# Mutating a nanobody against an iron dependent repressor

The surface covered by this nanobody, on an iron dependent repressor from Eubacteriales, was mostly helical. It took in helices near the N terminus, a later helix bearing both acidic and basic side chains, and a glycine-rich loop leading into the next helix.

Target sequence: MANRIALTAANIRYLLALKTLEKEGAGTRSVDIASSLGLSKPSVHNMMNTFTEMGLVSKNAYGAAFLTELGNETANRYVRYYDSVEGLLKGSFPGAGDVGSATCYLLAEMPEASLEALCRRTEAGKAE

Starting nanobody: QVQLQESGGGLVQPGGSLRLSCAASGRKLVFYSFSWFRQAPGKEREFVATAGWSSKNKFYADSVQGRFTVSRDNAKNTVYLQMNSLKPEDTAVYYCAIGWYTASGERYTYWGQGTQVTVSS

Modelled complex:
Amino acid sequence: MANRIALTAANIRYLLALKTLEKEGAGTRSVDIASSLGLSKPSVHNMMNTFTEMGLVSKNAYGAAFLTELGNETANRYVRYYDSVEGLLKGSFPGAGDVGSATCYLLAEMPEASLEALCRRTEAGKAE
Amino acid sequence: QVQLQESGGGLVQPGGSLRLSCAASGRKLVFYSFSWFRQAPGKEREFVATAGWSSKNKFYADSVQGRFTVSRDNAKNTVYLQMNSLKPEDTAVYYCAIGWYTASGERYTYWGQGTQVTVSS
């Protein structure tokens, strides 16, 4: 990967929501994202514009958002990172309830190389 | 705006099995985790099992490790607790909980009303 985009915790949360909600060929409408995250339509529209400027999302003629190739590659990496960091947090604090916010903040603050190393260690322990 | 309904509790003999279900209704959530807790009479509510947003991340209290399994069926919007090799000390009201966190930083936990599990000969 020649370049990697720096993402905030909010960026990561939205990107993973897009990946979760995507429908092949139909894209994802801002109203569906807003409903799923409990956010206003203007807030979602602003983030989608940011993602368009970053090259992660494109919109069709109907305003539905699609992950670009870069968007999909980025989202797939952050799904892996999310799985590993969430596992650490849930394993260390199993009764803490939802750790999703803490997970996204850790993903945003940690160097991606460190996240990659964590994923390799975690996946090796499960696969072997 | 999310409602949780547990089912599947009942009376079972030691060594038996039960499968608890927790059906969620209302708004569709992303980035939620779910947990099972239990509370025996006169005791504090205790953690039993959890699964994170990633279905790969499942964790269990030591007292149920190897006997209980959590799972999720996203199509049915339902989470499960399979309980095998039940013991009298597993007797409790079992609660499903879903944790959810908004992008604005607000934290929510939704609780079901509970289902009674009794393990007795």
């Amino acid at each position: 990967m020649a370049n990697r985009i720096a993402l905030t915790a909010a960026n990561i949360r939205y990107l993973l929501a897009l990946k979760t909600l995507e429908k092949e060929g139909a894209g994802t409408r801002s109203v569906d994202i807003a409903s799923s995250l409990g956010l206003s339509k203007p807030s979602v529209h602003n983030m989608m514009n940011t993602f368009t400027e970053m090259g992660l999302v494109s919109k069709n003629a109907y305003g539905a958002a699609f992950l670009t190739e870069l968007g999909n590659e980025t989202a797939n990496r952050y799904v892996r990172y999310y799985d590993s960091v969430e596992g650490l947090l849930k394993g260390s604090f199993p009764g803490a309830g939802d750790v999703g916010s803490a997970t996204c903040y850790l993903l945003a603050e940690m160097p991606e190389a460190s996240l990659e190393a964590l994923c390799r260690r975690t996946e090796a322990g499960k696969a072997e | 705006q999310v409602q949780l309904q547990e089912s599947g509790g009942g009376l079972v003999q030691p060594g038996g099995s039960l499968r608890l279900s927790c059906a969620a209704s209302g708004r569709k959530l992303v980035f939620y985790s779910f947990s099972w807790f239990r509370q025996a009479p006169g005791k504090e509510r205790e953690f039993v099992a959890t699964a994170g947003w990633s279905s790969k991340n499942k964790f269990y209290a030591d007292s149920v490790q190897g006997r209980f399994t959590v799972s999720r069926d996203n199509a049915k919007n339902t989470v499960y607790l399979q309980m095998n090799s039940l013991k009298p000390e597993d007797t409790a009201v079992y609660y499903c909980a879903i944790g959810w966190y908004t992008a604005s930083g607000e934290r929510y936990t939704y609780w079901g009303q509970g289902t009674q599990v009794t393990v007795s000969s």

Numbering is sequential along each chain and follows no antibody scheme. Structures and outcomes were all computed, with each mutation's effect inferred from how a model rated the interface. Each design was built on the running best and compared with it.

## Design 1: Phe59Pro

Phe59Pro ranked worse than the starting nanobody. In CDR2, Phe59 had rested against the target's Gly87, Lys90 and Gly91, and with proline the model could not place the binder reliably. Helical glycines leave a flat patch that suits an aromatic ring. Proline probably covered less of it, and may also have disturbed the binder's strand.

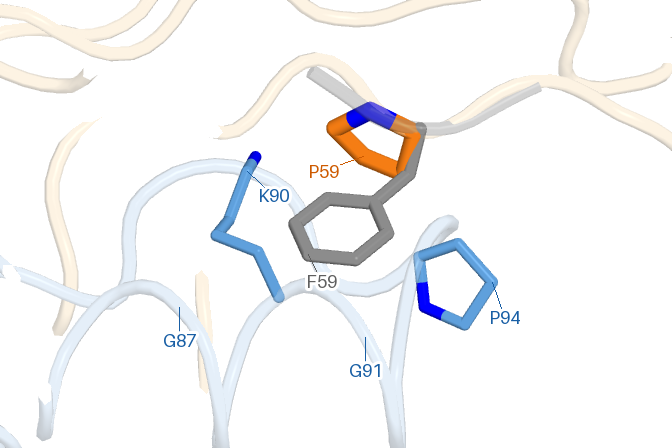
Phe59Pro laid onto the earlier pose near target Gly87, Lys90 and Gly91, with the old side chain gray, the new one orange and target residues blue. Each close-up shows one of several predicted models, with close polar atoms joined by dashes; some don't hold up in repeat predictions, and the text doesn't count them.

## Design 2: Ala103Gly

Ala103Gly was predicted to improve binding and became the running best. The CDR3 alanine had leaned on the target's Tyr14. Glycine gave that up, but its backbone hydrogen-bonded to target Arg13 and to the backbone of Leu37. Removing the methyl group likely let the loop approach more closely or bend in a way that alanine disfavors.

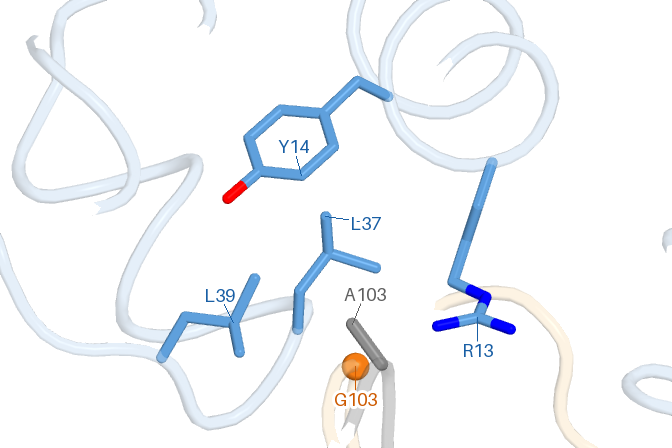
Ala103Gly beside target Arg13, Tyr14 and Leu37.

## Design 3: Asn57His/Trp100Val

Asn57His/Trp100Val ranked far worse, and no dependable pose emerged. Asn57 in CDR2 had hydrogen-bonded to the target's Glu86 and Asp83 backbone while lying against Gly87. Trp100 in CDR3 had covered target Leu37 and Gly38. Histidine may not reproduce the amide's bonding geometry, and valine has much less reach than tryptophan, so either could have been responsible.

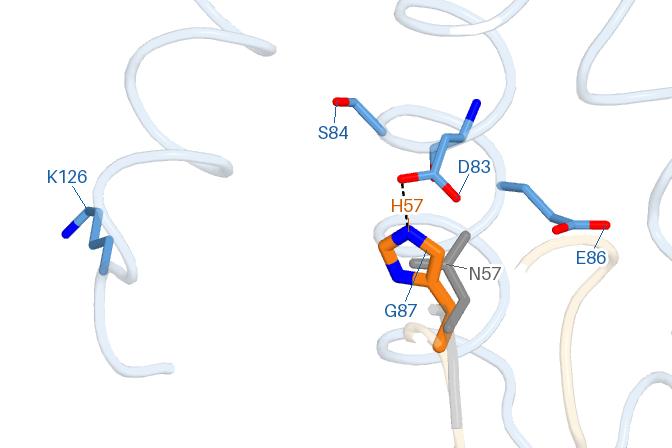
Asn57His near target Asp83, Glu86 and Gly87.

## Design 4: Arg27His/Ser54Arg/Gly103Trp

With Arg27His/Ser54Arg/Gly103Trp, predicted binding was greatly impaired and the binder's placement became uncertain. Arg27 in CDR1 had only grazed target Ser35 and Gly38. Ser54 in CDR2 had hydrogen-bonded to target Asp83 and, through its backbone, to Glu86, while Gly103 had held CDR3 against Arg13 and Leu37. Large side chains at these two close approaches plausibly caused crowding, though their effects could not be separated.

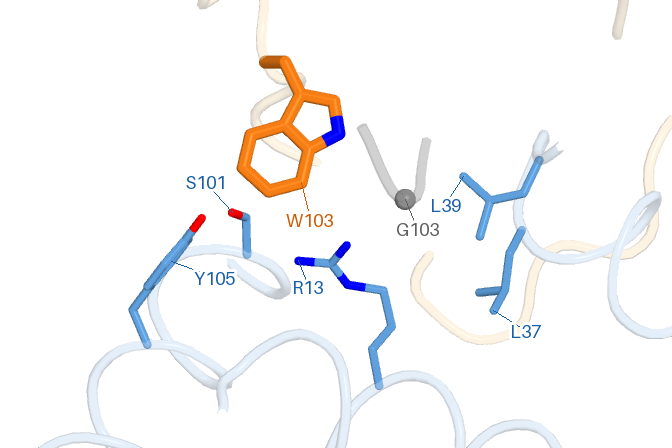
Gly103Trp laid onto the earlier pose near target Arg13, Leu37 and Leu39.

## Design 5: Val30Thr/Gly103Ala

The Val30Thr/Gly103Ala pair ranked far worse and yielded no convincing complex. Val30 in CDR1 had nestled against the target's Leu21, Ser36 and Leu37, and threonine introduced a hydroxyl at this largely nonpolar spot. Alanine at 103 undid the gain of design 2. Since the starting nanobody had docked with that alanine, the threonine probably added a penalty of its own.

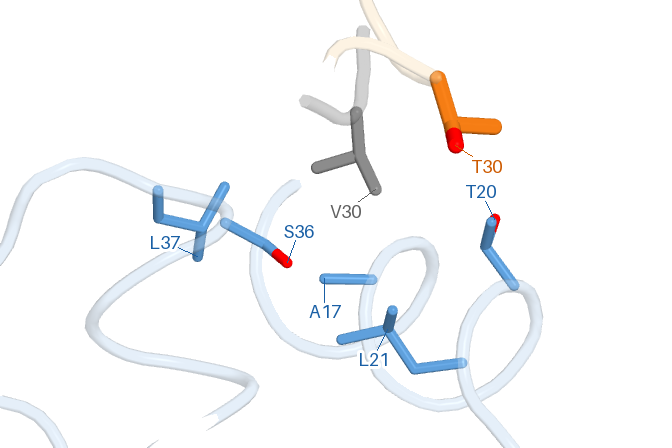
Val30Thr laid onto the earlier pose beside target Leu21, Ser36 and Leu37.

## Design 6: Tyr101Trp/Thr102Asp/Arg107Ser

Tyr101Trp/Thr102Asp/Arg107Ser ranked better, and all three CDR3 mutations were carried forward. Tyr101 had lain against the target's Arg13, Asp98, Gly100 and Ser101. Tryptophan no longer packed against Asp98 in this model, but it reached Cys104 and made a backbone hydrogen bond to Arg13.

Asp102, like the threonine before it, made only glancing contact, although its charge may suit the nearby Arg13. Ser107 lost the arginine's hydrogen bond to the target's Asp98 backbone and just brushed Asp98 and Ser101. The larger ring at 101 was a plausible source of the gain, but it was never tested alone.

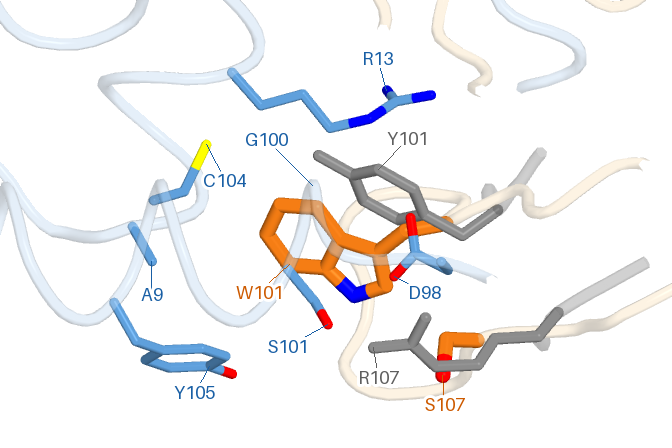
Tyr101Trp and Arg107Ser with target Arg13, Asp98, Ser101 and Cys104.

## Design 7: Ser54Leu/Gly99Arg

Ser54Leu/Gly99Arg was predicted to impair binding. Leucine lost the hydrogen bonds from position 54 to target Asp83 and Glu86 and settled against Tyr82 instead. In CDR3, Arg99 formed a salt bridge with target Asp98, which the glycine had scarcely reached.

The whole binder shifted. Its Ser33, Phe47 and Thr50 gained contact with the target's Gly97–Asp98 stretch, but Phe31 left target Leu16, and Thr50 lost both its hydrogen bond to Lys90 and its contact with Pro94. The new charge pair apparently did not make up for these losses.

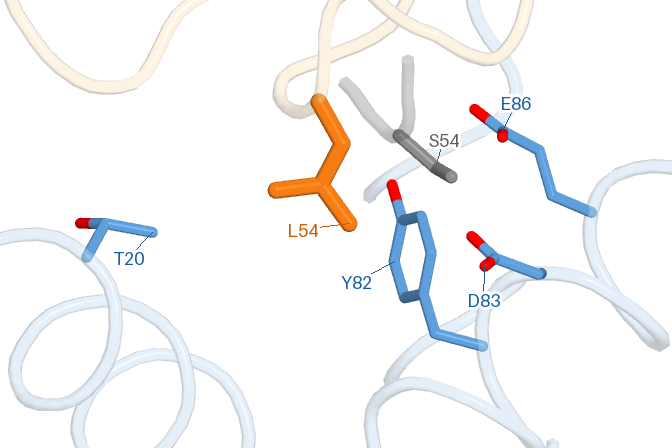
Ser54Leu near target Tyr82, Asp83 and Glu86.

## Design 8: Lys28Pro/Ser33Asp

Lys28Pro/Ser33Asp, both in CDR1, ranked far worse and left the pose unresolved. Lys28 had been at the fringe of target Ser35 and Ser36, whereas Ser33 had hydrogen-bonded to the backbone of Gly97. Aspartate there would bring a negative charge close to the target's Asp98 and Glu86, and proline could also have reshaped the loop.

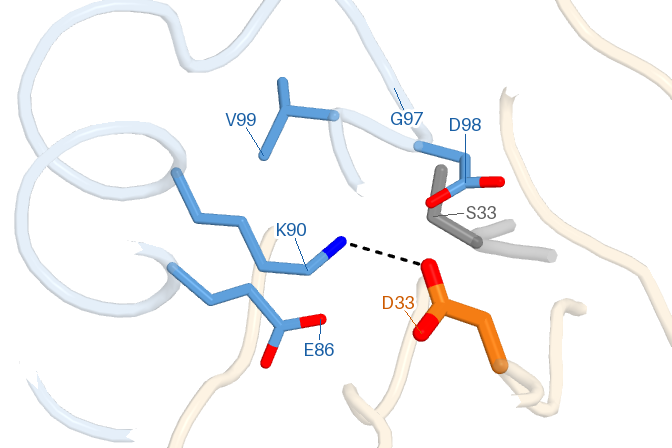
Ser33Asp near target Glu86, Lys90, Gly97 and Asp98.

## Design 9: Ser55Thr

Ser55Thr ranked worse than the running best. Neither side chain at this CDR2 position touched the target consistently, so the contacts did not explain the result. An effect of the branched threonine on loop shape was one possibility.

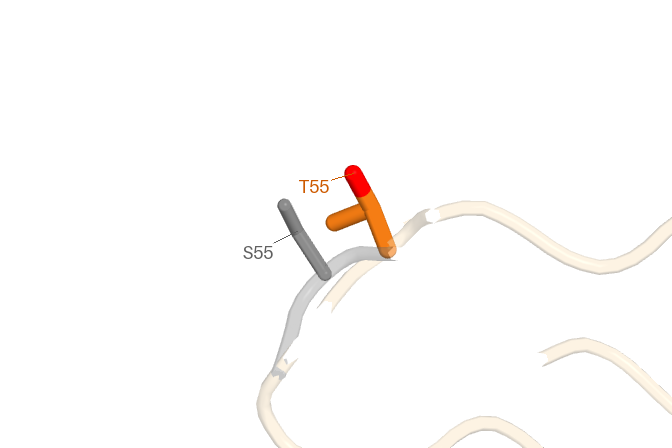
Ser55Thr, with no target residue close enough to be drawn.

## Design 10: Ser54Leu

On its own, Ser54Leu ranked far worse, and the model found no trustworthy pose. The serine had fitted against the target's acidic Asp83 and Glu86, where a bulky hydrocarbon cannot supply a side-chain hydrogen bond. Design 7 carried the same leucine on the same background and fared less badly, which suggests that Arg99 had partly compensated for it.

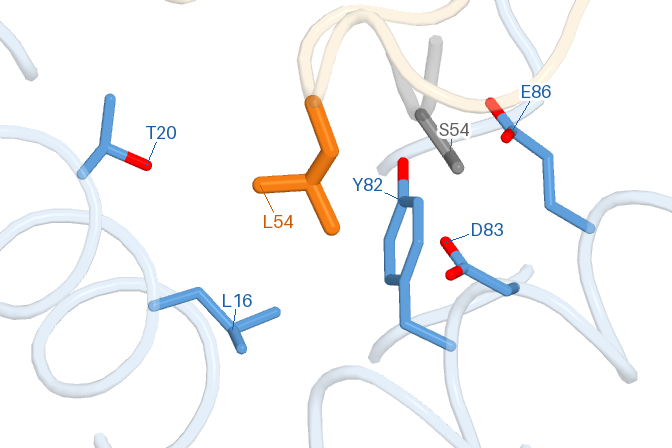
Ser54Leu among target Tyr82, Asp83 and Glu86.

## Design 11: Arg27Ser/Phe59Leu/Tyr108Phe

Arg27Ser/Phe59Leu/Tyr108Phe was predicted to impair binding severely, with no settled placement of the binder. Arg27 had only skimmed target Gly38, and Tyr108 in CDR3 had done the same at Asp98. Phe59 had the substantial contact, across target Gly87, Lys90 and Gly91. Together with design 1, this hinted that a flat ring matters there, although the other two mutations may have contributed.

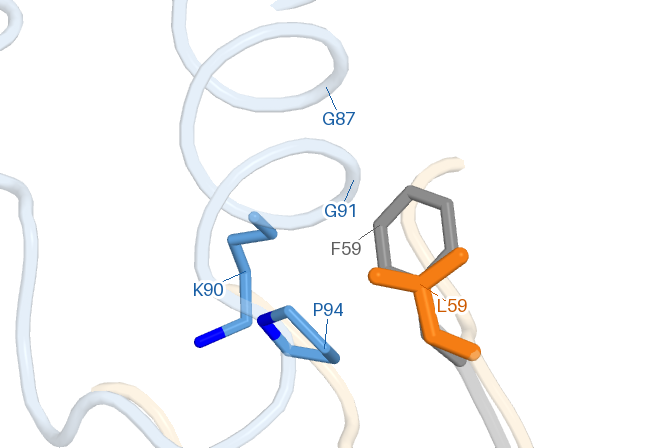
Phe59Leu near target Gly87, Lys90, Gly91 and Pro94.

## Design 12: Val30Ile/Phe31Tyr

Val30Ile/Phe31Tyr ranked far better and took over as the running best. In the preceding best, Val30 had packed only against target Ser36, and the longer isoleucine reached Ala17 and Thr20 as well. Tyr31 kept the phenylalanine's contacts with target Leu16 and Tyr82 but not the one with Arg13.

Fuller nonpolar packing by CDR1 may explain the gain, though neither mutation was tried separately. The binder's Ser54 also lost its hydrogen bond to target Asp83, so that bond was apparently dispensable.

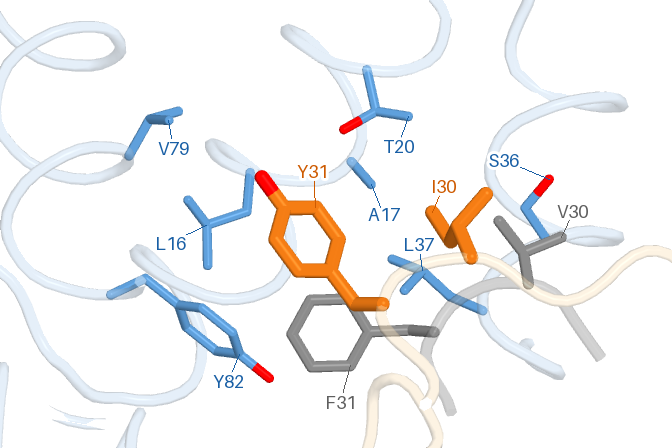
Val30Ile and Phe31Tyr with target Leu16, Ala17, Thr20, Ser36 and Tyr82.

## Design 13: Gly52Ser/Ser55Thr

Predicted binding was much impaired by Gly52Ser/Ser55Thr, and the complex could not be modelled with confidence. Gly52 in CDR2 had sat just within reach of target Glu86 and Lys90, while Ser55 had no consistent partner. The threonine had already been unfavorable in design 9. Serine at 52 may have added crowding or restricted the turn.

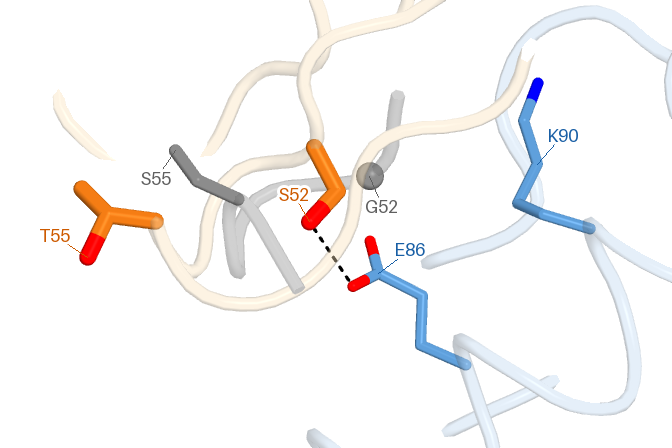
Gly52Ser and Ser55Thr with target Glu86 and Lys90.

## Design 14: Ser104Leu

Ser104Leu ranked far worse. The CDR3 serine had made only light contact with target Arg13, Leu39 and Tyr105, whereas leucine packed against Leu39. CDR1 also gained contacts, Arg27 with target Gly38 and Ile30 with Arg13 and Leu37. However, the binder's Gly103 lost its backbone hydrogen bond to Leu37. The leucine probably displaced the loop, and that backbone pairing seemed to matter more than the added packing.

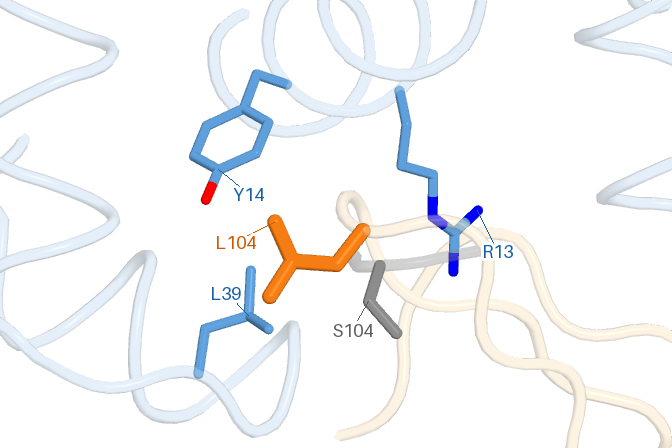
Ser104Leu beside target Arg13, Tyr14 and Leu39.

## Design 15: Ser33Asp

Tested alone, Ser33Asp ranked far worse and gave no reliable pose. In the running best, Ser33 had only lightly touched target Lys90, Gly97 and Asp98, so there was little direct contact to lose. A carboxylate confined near Asp98 and Glu86 was the likelier problem, despite the neighboring lysine. This mutation may also have been enough to account for design 8.

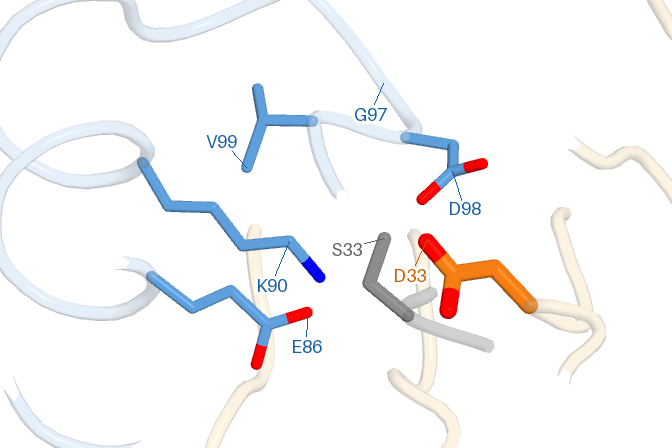
Ser33Asp with target Glu86, Lys90, Gly97 and Asp98.

## Design 16: Gly52Ser/Asn57Ser/Gly103Ala

Gly52Ser/Asn57Ser/Gly103Ala was predicted to impair binding greatly. Ser52 remained marginal, now near target Asp83 and Glu86. Asn57 had hydrogen-bonded to the target's Asp83 backbone, Glu86 and Lys126, and the shorter serine kept only the Lys126 bond. Ala103 lay against target Tyr14 and Leu39, without the glycine's backbone bonds to Arg13 and Leu37.

The binder's Trp53 gained packing on target Val79 and Tyr82, and Ser54 bonded to Asp83 again while losing its packing there and its bond to Glu86. Hydrogen bonds lost from both CDR2 and CDR3 probably outweighed these gains.

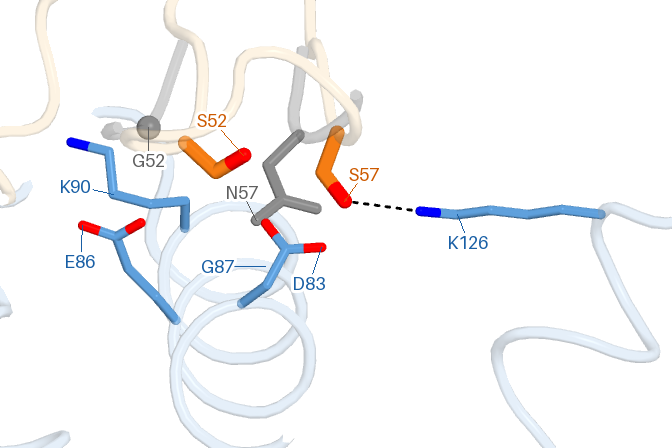
Asn57Ser and Gly52Ser near target Asp83, Glu86, Lys90 and Lys126.

## Design 17: Tyr31Val/Asn57Arg

Tyr31Val/Asn57Arg ranked far worse, leaving the binder without a well-defined position. Valine removed the ring that had spanned target Leu16 and Tyr82. Arginine might seem suited to the target's Asp83 and Glu86, but it is much longer than the asparagine that had fitted there, and it could be repelled by Lys126. Either mutation might explain the result.

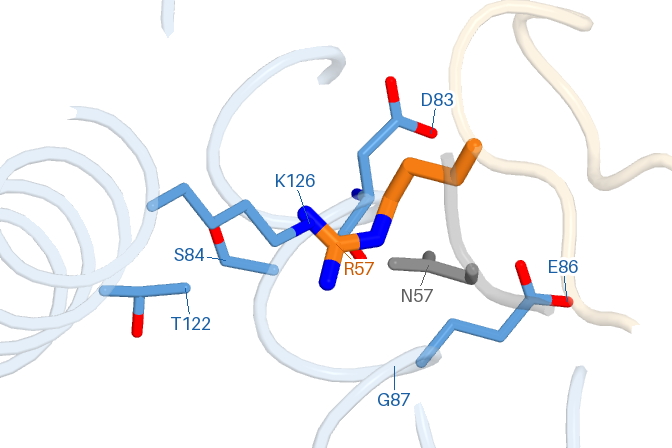
Asn57Arg near target Asp83, Glu86 and Lys126.

## What this target wants from a binder

The overall best was design 12, carrying Val30Ile/Phe31Tyr/Tyr101Trp/Thr102Asp/Ala103Gly/Arg107Ser. It ranked far better than the starting nanobody, with a confidently predicted interface.

Final sequence: QVQLQESGGGLVQPGGSLRLSCAASGRKLIYYSFSWFRQAPGKEREFVATAGWSSKNKFYADSVQGRFTVSRDNAKNTVYLQMNSLKPEDTAVYYCAIGWWDGSGESYTYWGQGTQVTVSS

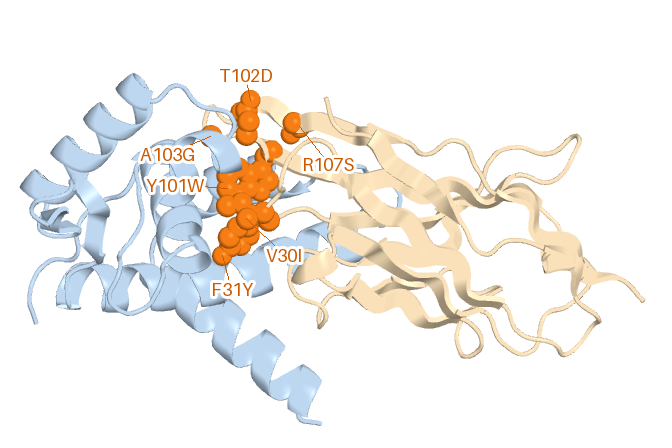
The final complex, with the target pale blue, the binder pale orange and side chains that differ from the start as orange spheres.

In CDR1, the predictions favor a branched nonpolar residue at 30 against the target's Ala17, Thr20 and Ser36, and an aromatic ring at 31 against Leu16 and Tyr82.

Along the target's Asp83–Gly91 helix, they favor compact polar residues beside a flat ring. The binder's Thr50 hydrogen-bonded to Lys90, the backbones of Trp53 and Ser54 to Glu86, and Asn57 to Asp83, Glu86 and Lys126. Phe59 covered the helix's glycines, while framework Phe37 and Phe47 met target Gly95 and Pro94. Every design that replaced Asn57 ranked far worse, though each carried other mutations.

In CDR3, they favor large aromatics followed by a close-fitting backbone. In the final model, Trp100 covered target Leu37, while Trp101 lay among Arg13, Leu37, Asp98, Gly100, Ser101 and Cys104 and hydrogen-bonded to Tyr82. Gly103 bonded to Arg13 and Leu37, Gly105 to Ser101, and Ser107 to Asp98.

The clearest things to avoid, each unfavorable on its own in the predictions, are aspartate at binder position 33, leucine at 54 or 104, threonine at 55, proline at 59 and alanine in place of Gly103. Added packing or a salt bridge did not rescue designs that disturbed the existing hydrogen bonds to the target's Leu37, Glu86 or Lys90.